A surface crowded with charges is hard to bind, because every charged group that is covered gives up water and needs a partner in return. The site on ribosome-recycling factor from Syntrophomonas wolfei subsp. wolfei poses this problem: it is mostly helical, and its few hydrophobic side chains lie among aspartates, glutamates and arginines. The binder is a helical minibinder of 67 residues. All structures and effects described here come from comparing computed predictions, not from measurement.

The target sequence is: MIKDILSDTEERMKKTIEHLRKDLASLRAGRANPAMLEKIMVDYYGQPTPINQLANITVPEARLLVIQPWDKTIIASIEKAIMKSDLGINPSNDGNVIRLVIPQLTEERRKELVKVLRKRAEEARVAVRNIRRDSNELLKSGEKEKLISEDDNKKGMDDIQKETDRHIKEIDSILQGKEKEIMEV

The starting design is: QTAAELRHMIRALERMLRRLERAARHGGDPGISSLIASLASIIRRLRRRLRRAMRDDDDDDDDRRRR

The predicted pose of the binder on its target:
């Protein structure tokens, strides 16, 4: 029973960390990334088709996406799909490739992103602490039902606290790394 | 852990789960949903261990005659 509660605790805290990493990865403002285009669909011979199936997407510079279609006749269709999207970037083309210039972050936008990062990290810390609370409640209930001893309950709560502290430190590390990334652009 | 011990733990935890599900229906504490999900996950882990313990008990029947 104790091992099962501890395994559930660790699994749920790991999922919280994975969710945070995905949330922060979606905040890629200020840098070009091919993933920015993955939701944009282009009408290709009557079928909605992702840009990455129709073109080679490269990032030659930190704030530049280059889209090189396999078939140059669809350049206009790709540009139109980008303009219709919520990306908010005007494409340009030279008849061969499409270029997207990612706007440089203003100081105001940078501060806004840092606020979002800190909010997401705090939500993750709260989630980790809520998992600790749930696991401690299960340990207390297990002792009350005499499924575990008082000594096992005390040791289990200590182990859950250690997992909590470890995952909180990981959240802090993730936040610090992402803040540094944003400050460098 | 024996199959009998695992069955006892599972039954106790299933009673707790039913009590929590009733409490969630009558007075929506937001924390109860996560506790229900955690408890269901632990019961699933214990049921998997029970199935393994039942296989091991079948394999050990000949050894019990020697004890």
């Amino acid at each position: 029973m104790i091992k099962d509660i501890l395994s559930d605790t660790e699994e749920r805290m790991k999922k919280t960390i994975e969710h945070l990493r995905k949330d922060l990865a979606s905040l890629r403002a200020g840098r070009a990334n091919p993933a920015m285009l993955e939701k944009i669909m282009v009408d290709y011979y009557g079928q909605p088709t992702p840009i990455n199936q129709l073109a080679n997407i490269t990032v030659p510079e930190a704030r530049l996406l280059v889209i090189q279609p396999w078939d140059k006749t669809i350049i206009a269709s790709i540009e139109k799909a980008i303009m219709k999207s919520d990306l908010g970037i005007n494409p340009s083309n030279d008849g061969n490739v499409i270029r997207l210039v990612i706007p440089q972050l203003t100081e105001e936008r940078r501060k806004e992103l840092v606020k979002v990062l800190r909010k997401r990290a705090e939500e993750a810390r709260v989630a980790v602490r809520n998992i600790r609370r749930d696991s401690n409640e299960l340990l207390k209930s297990g002792e009350k039902e005499k499924l575990i001893s008082e000594d096992d309950n005390k040791k289990g709560m200590d182990d859950i606290q250690k997992e909590t502290d470890r995952h909180i430190k990981e959240i802090d590390s993730i936040l610090q790394g992402k803040e540094k990334e944003i400050m460098e652009v | 852990q024996t199959a009998a011990e695992l069955r006892h733990m599972i039954r106790a935890l299933e009673r707790m789960l039913r009590r929590l599900e009733r409490a969630a229906r009558h007075g929506g504490d937001p924390g109860i949903s996560s506790l229900i999900a955690s408890l269901a996950s632990i019961i699933r882990r214990l049921r998997r261990r029970l199935r393994r313990a039942m296989r091991d008990d079948d394999d050990d029947d000949d050894d019990r005659r020697r004890r």

In the binder's first helix, Ala12 rests on target Leu147, Met16 meets target Ser141, and Arg19 forms a salt bridge with target Glu145. The second helix supplies most of the interface: Leu35 and Leu39 cover target Leu138, serines hydrogen-bond to target Asp8, Arg12 and Asp134, and Ile42, Arg45, Leu46 and Arg49 lie along the target's N-terminal helix. Each mutant is made from, and compared with, the best design so far, called the incumbent.

Met16→Ala, in the first helix, is expected to reduce affinity. Methionine lies against target Ser141, whereas the alanine mutant cannot be placed on the target with confidence. A lone methyl group may be too small to support this edge of the interface, and the starting design remains the incumbent.

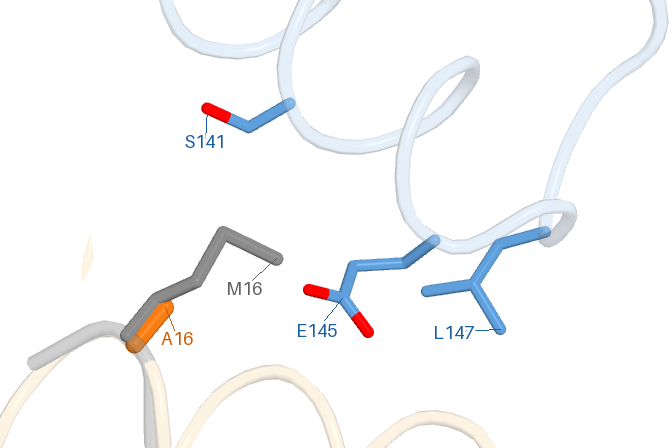
Met16→Ala beside target Ser141, Glu145 and Leu147, with the old side chain gray, the new one orange and target residues blue. These views use one predicted model apiece and draw its polar contacts as dashes; some don't hold up in repeat predictions, and the text doesn't count them.

Ser38→Ala, in the second helix, is predicted to bind better. Serine hydrogen-bonds to target Asp8 and Arg12; alanine only grazes these residues and target Asp134 and Leu138. Binder Arg45 gains contact with target Asp8, while binder Leu46 loses target Asp4. The hydrogen bonds perhaps fail to repay the cost of dehydrating the hydroxyl, and alanine also favors a helix. Ala38 is carried forward.

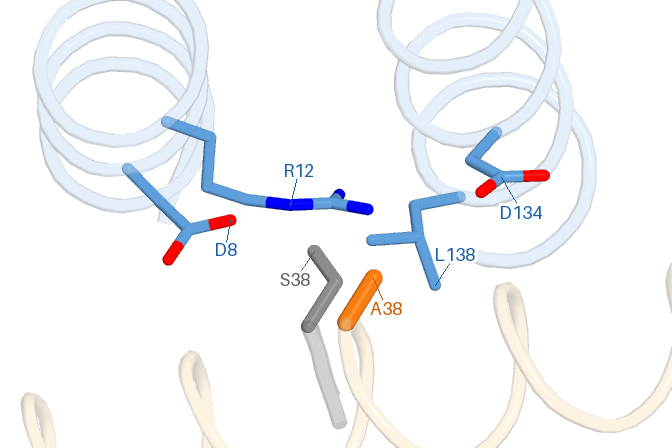
Ser38→Ala with target Asp8, Arg12, Asp134 and Leu138.

With Ala38→Arg, predicted affinity falls sharply. The light contacts of alanine give way to a complex with no dependable arrangement. Although acidic partners are nearby, the space probably cannot hold so long a side chain, and target Arg12 could repel its charge. Ala38 stays.

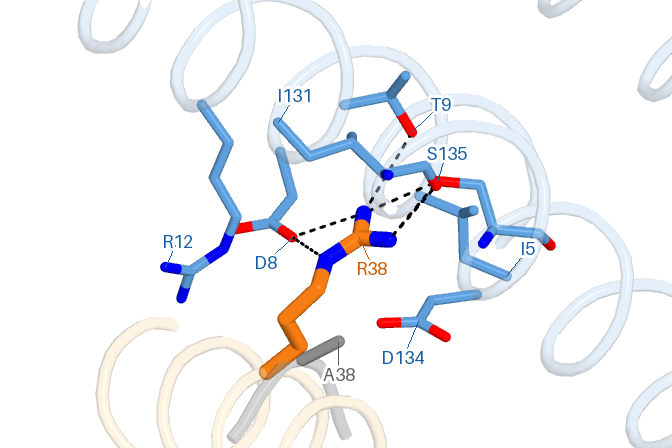
Ala38→Arg among target residues including Ile5, Asp8, Arg12 and Asp134.

Met9→Gln, in the first helix, comes out ahead in the prediction. Methionine only brushes target Met1 and Leu147, but glutamine settles against Met1, and binder Leu46 regains target Asp4. An amide may suit this rim position because it can touch the target while remaining partly hydrated. This mutant becomes the incumbent.

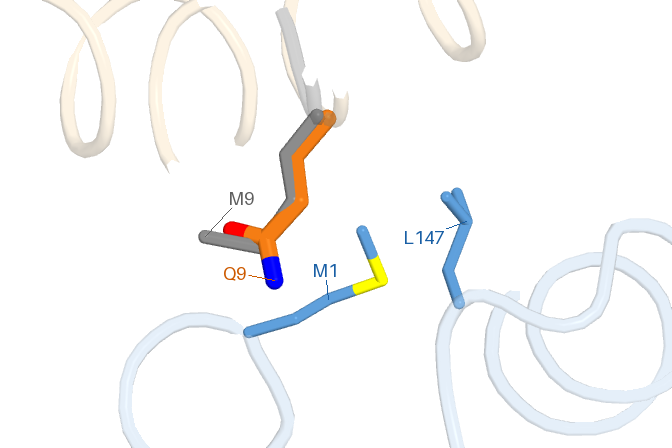
Met9→Gln near target Met1 and Leu147.

Ser34→Arg is expected to reduce affinity greatly. The serine, early in the second helix, hydrogen-bonds to target Asp134, and with arginine no reliable binding geometry emerges. Arginine could pair with aspartate in principle, but a partner within reach of serine is probably too close for it. Ser34 is retained.

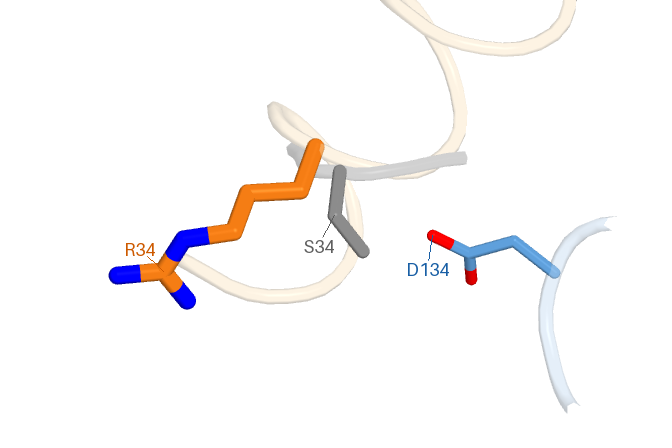
Ser34→Arg next to target Asp134, with the mutant superimposed on the incumbent's pose.

A mutant combining Gln9→Val, Leu39→Trp and Arg49→Tyr is predicted to bind far worse. In the incumbent, these positions respectively touch target Met1, cover target Leu138 and form a salt bridge with target Asp4. The mutant's placement is uncertain. Crowding by tryptophan and loss of the charge pair are both plausible causes, but they cannot be separated here, and none of the mutations is kept.

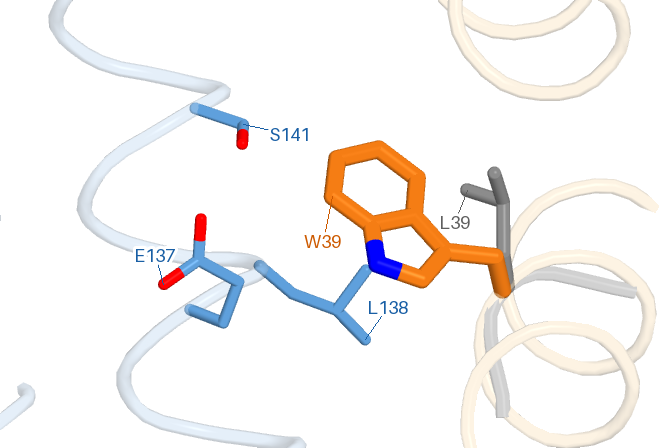
Leu39→Trp with target Glu137, Leu138 and Ser141, the mutant overlaid on the incumbent's pose.

For Leu13→Glu, in the first helix, predicted binding is much reduced. Leucine sits against target Met1 and Leu147, whereas glutamate yields no well-defined complex. A carboxylate between these nonpolar side chains would presumably shed water without finding a compensating partner. Leu13 remains.

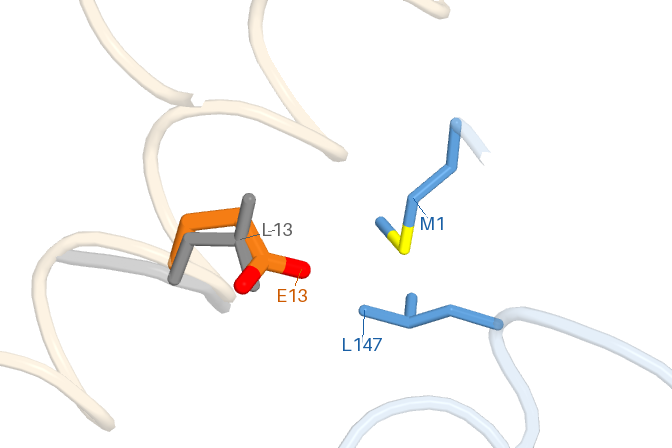
Leu13→Glu beside target Met1 and Leu147, with the mutant placed in the incumbent's pose.

Asp29→Glu leaves predicted binding essentially unchanged. The position lies in the loop between the binder's helices, and neither residue makes a persistent contact with the target. Adding a methylene group while keeping the charge seems to matter little here, so the incumbent stands.

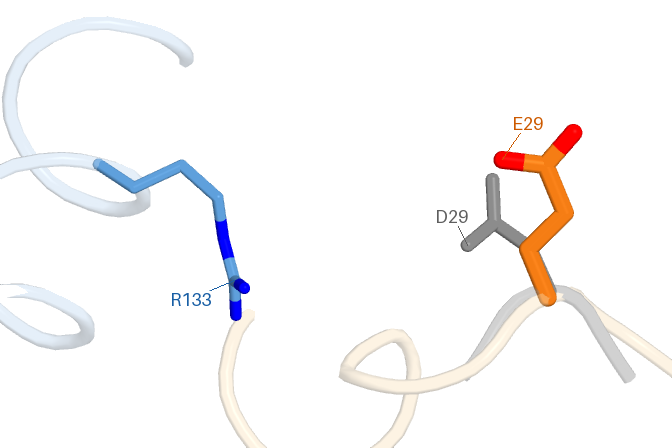
Asp29→Glu in relation to target Arg133.

Leu35→Gln comes out far behind in the prediction. From the second helix, leucine nestles against target Asp134, Glu137 and Leu138, while the glutamine mutant has no trustworthy pose. The side chains are similar in size, which suggests that the loss of nonpolar surface against target Leu138 is responsible. Leu35 is kept.

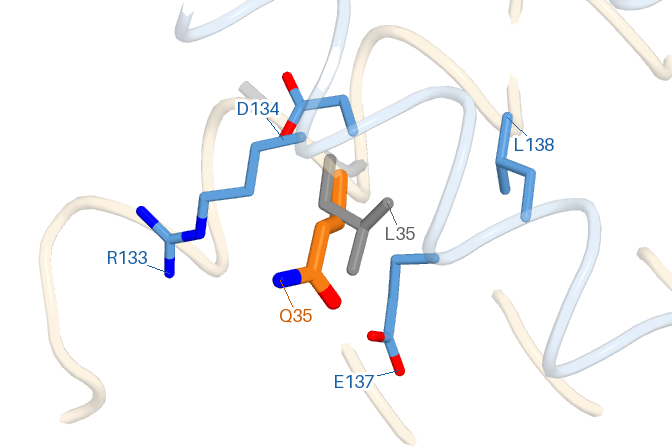
Leu35→Gln with target Arg133, Asp134, Glu137 and Leu138, the mutant superimposed on the incumbent's pose.

Ser41→Asn, midway along the second helix, is predicted to bind about as well as the incumbent. Both residues hydrogen-bond to target Asp8, and asparagine also leans against it. Either small polar group apparently serves, with no evident reward for the added contact. Ser41 stays in place.

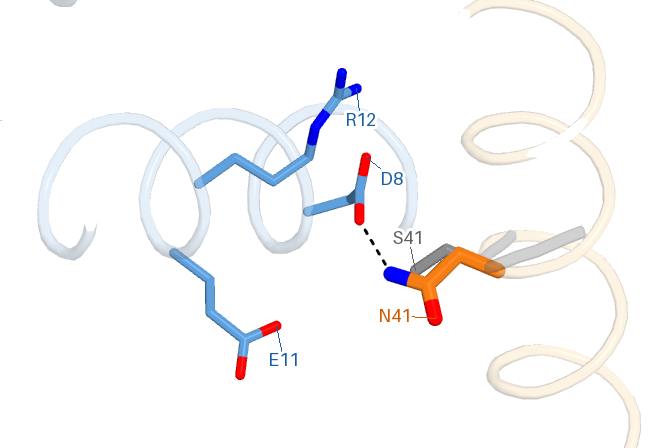
Ser41→Asn near target Asp8, Glu11 and Arg12.

Met16→Val is expected to enhance affinity. Where methionine meets target Ser141, valine lies against target Glu145, and neighboring binder Arg15 gains a salt bridge to that glutamate. Since alanine fares worse than methionine, smaller size alone is not the explanation. Valine may keep enough bulk to pack while letting the arginine approach, and it joins Ala38 and Gln9 in the incumbent.

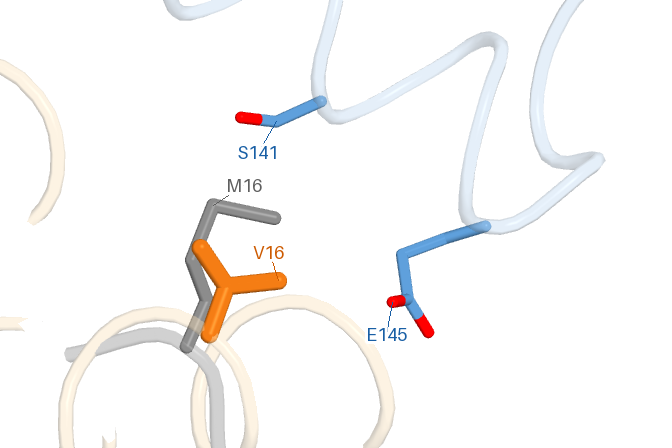
Met16→Val beside target Ser141 and Glu145.

With Leu35→Arg, predicted affinity falls steeply. Leucine's fit against target Asp134, Glu137 and Leu138 is replaced by no convincing arrangement. The flanking acids might seem to invite a positive charge, but this result, like that for glutamine, suggests a need for hydrophobic packing. The mutation is dropped.

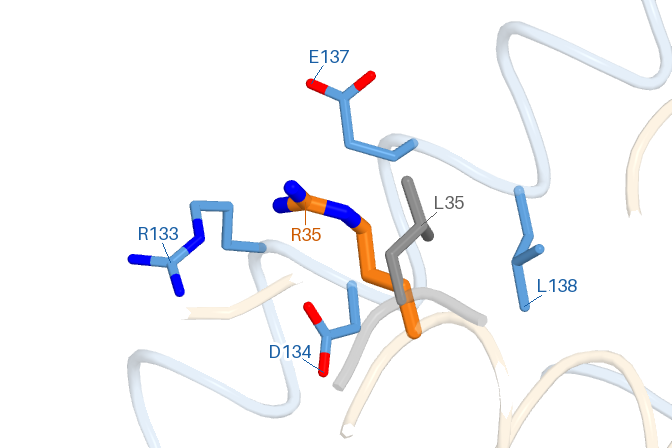
Leu35→Arg among target Arg133, Asp134, Glu137 and Leu138.

Leu35→Trp is predicted to bind much worse. No secure pose takes the place of leucine's contacts around target Leu138. Tryptophan is largely hydrophobic, so shape appears to count as well as polarity, the rigid indole probably being too broad for this recess. The incumbent keeps Leu35.

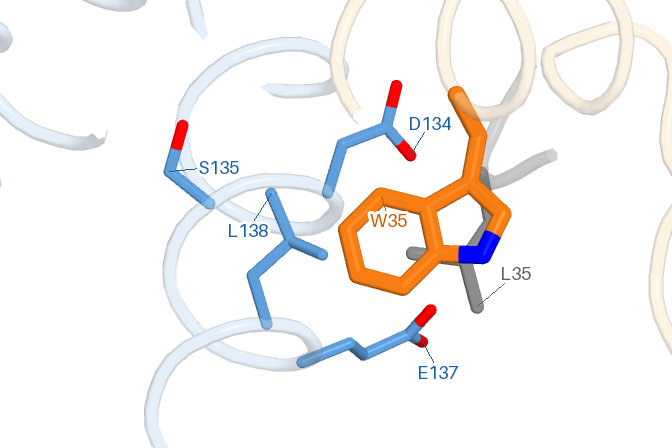
Leu35→Trp with target Asp134, Ser135, Glu137 and Leu138.

For Arg49→Tyr alone, predicted binding is severely reduced. Arginine, late in the second helix, lies along target Asp4 and forms a salt bridge with it; with tyrosine, the binder's position is unresolved. The lost charge pair is the likely cause. This mutation could account for the earlier triple mutant's result, although that does not clear Val9 or Trp39. Arg49 is retained.

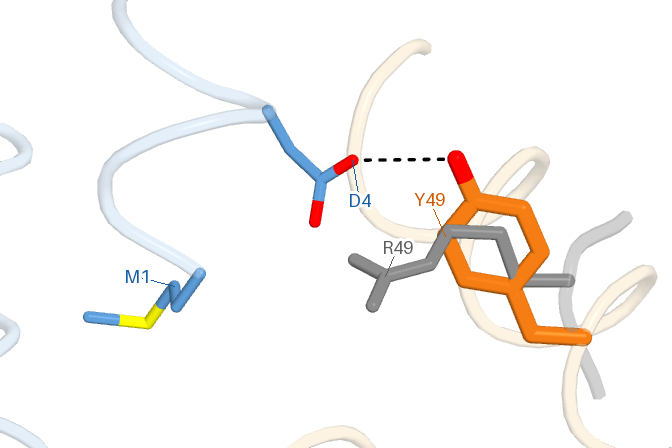
Arg49→Tyr near target Met1 and Asp4.

Leu39→Thr, in the second helix, comes out a long way behind in the prediction. Threonine still touches target Leu138, but binder Leu35 no longer does. New contacts from binder Ala12 to target Glu145 and from binder Val16 to target Ser141 do not compensate. The shorter, more polar residue probably loosens the hydrophobic cluster, and Leu39 stays.

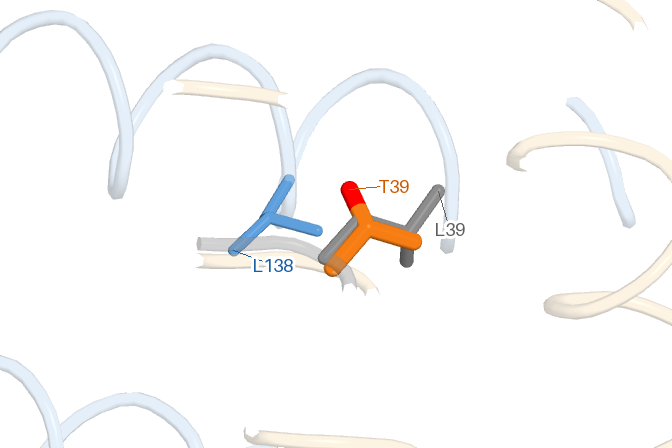
Leu39→Thr against target Leu138.

Ser41→Asn, now in the incumbent carrying Val16, again leaves predicted affinity about level. The hydrogen bond to target Asp8 persists. Binder Ile42 gains contact with target Asp4, while binder Arg45 loses a salt bridge to target Asp8, and these shifts may offset each other. The mutation is not adopted.

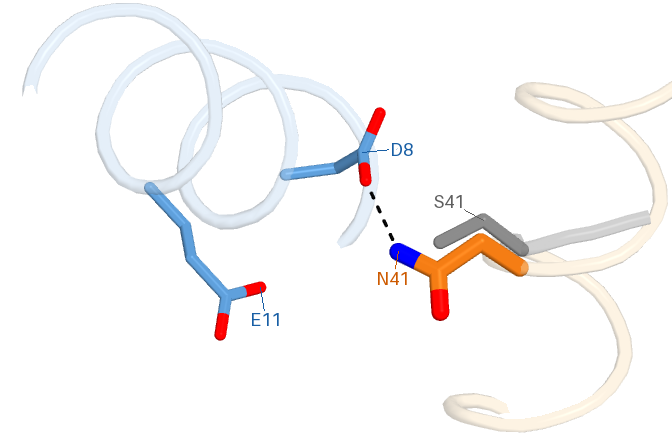
Ser41→Asn beside target Asp8 and Glu11.

Together, Gln9→Glu, Leu39→Lys and Ile42→Val are expected to reduce affinity drastically. The binder takes a different pose, in which Lys39 pairs with target Asp8 instead of covering target Leu138. Position 9 loses what had become a glancing contact with target Met1 and Leu147, and position 42 loses its hold on target Ile5, Asp8 and Leu138. A charge in the hydrophobic cluster plausibly drives the rearrangement, though no mutant isolates it. The incumbent is unchanged.

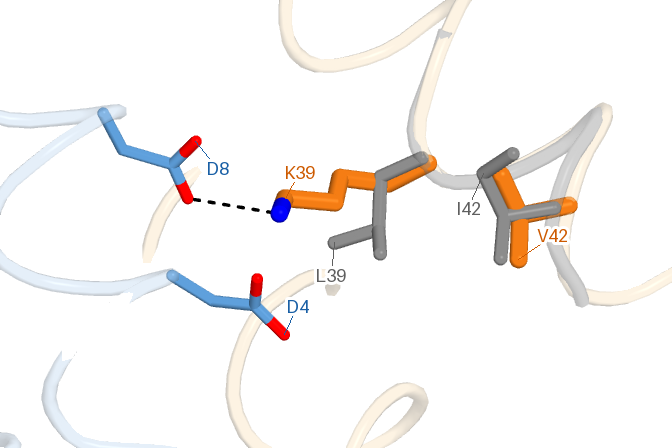
Ile42→Val and Leu39→Lys with target Asp4 and Asp8, the old binder overlaid on the new pose.

With Gly31→Glu, Ile42→Val and Arg52→Ala, all in the second helix, predicted affinity rises. Glycine only skims target Arg133 and Asp134, whereas glutamate lies against Arg133 and forms a salt bridge with it. Val42 keeps isoleucine's contacts with target Ile5 and Asp8 but not Leu138, and neither residue at position 52 steadily engages the target. The new charge pair is an attractive explanation, but the credit belongs to the combination, which is carried forward whole.

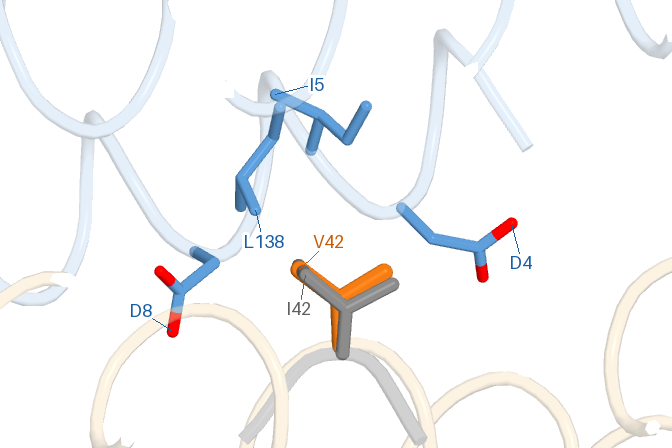
Ile42→Val among target Asp4, Ile5, Asp8 and Leu138.

The best design overall therefore carries Met9→Gln, Met16→Val, Gly31→Glu, Ser38→Ala, Ile42→Val and Arg52→Ala. It is predicted to bind far better than the starting design, and its interface is modelled with confidence.

Its sequence is: QTAAELRHQIRALERVLRRLERAARHGGDPEISSLIAALASVIRRLRRRLRAAMRDDDDDDDDRRRR

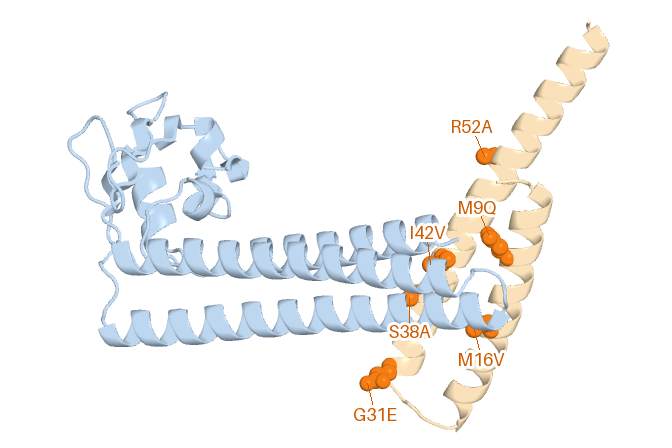
The whole final complex, with the target pale blue, the binder pale orange and side chains that differ from the start shown as orange spheres.

The predictions favor a binder that covers this target's few hydrophobic residues with well-fitted aliphatic side chains: leucines at binder positions 35 and 39 over target Leu138, and Leu13 with Ala12 at the patch formed by target Met1 and Leu147. Compact residues are preferred nearby, with alanine at binder position 38 and valine, rather than methionine or alanine, at 16. Binder Ser34 supplies a hydrogen bond to target Asp134, serine or asparagine at 41 does the same for target Asp8, and glutamine suits the rim at binder position 9.

Around this center, the predictions favor complementary charges. Binder Arg49 pairs with target Asp4, binder Arg45 with target Glu11, and binder Arg15 and Arg19 with target Glu145; binder Glu31 pairs with target Arg133, although its separate worth is untested. The binder changes they disfavor are a carboxylate at 13, polar or oversized residues at 35, threonine at 39, arginine at 34 or 38, and tyrosine in place of Arg49. Acidic as the site is, positive charge is expected to help only where it has room to reach a partner without disturbing the hydrophobic packing.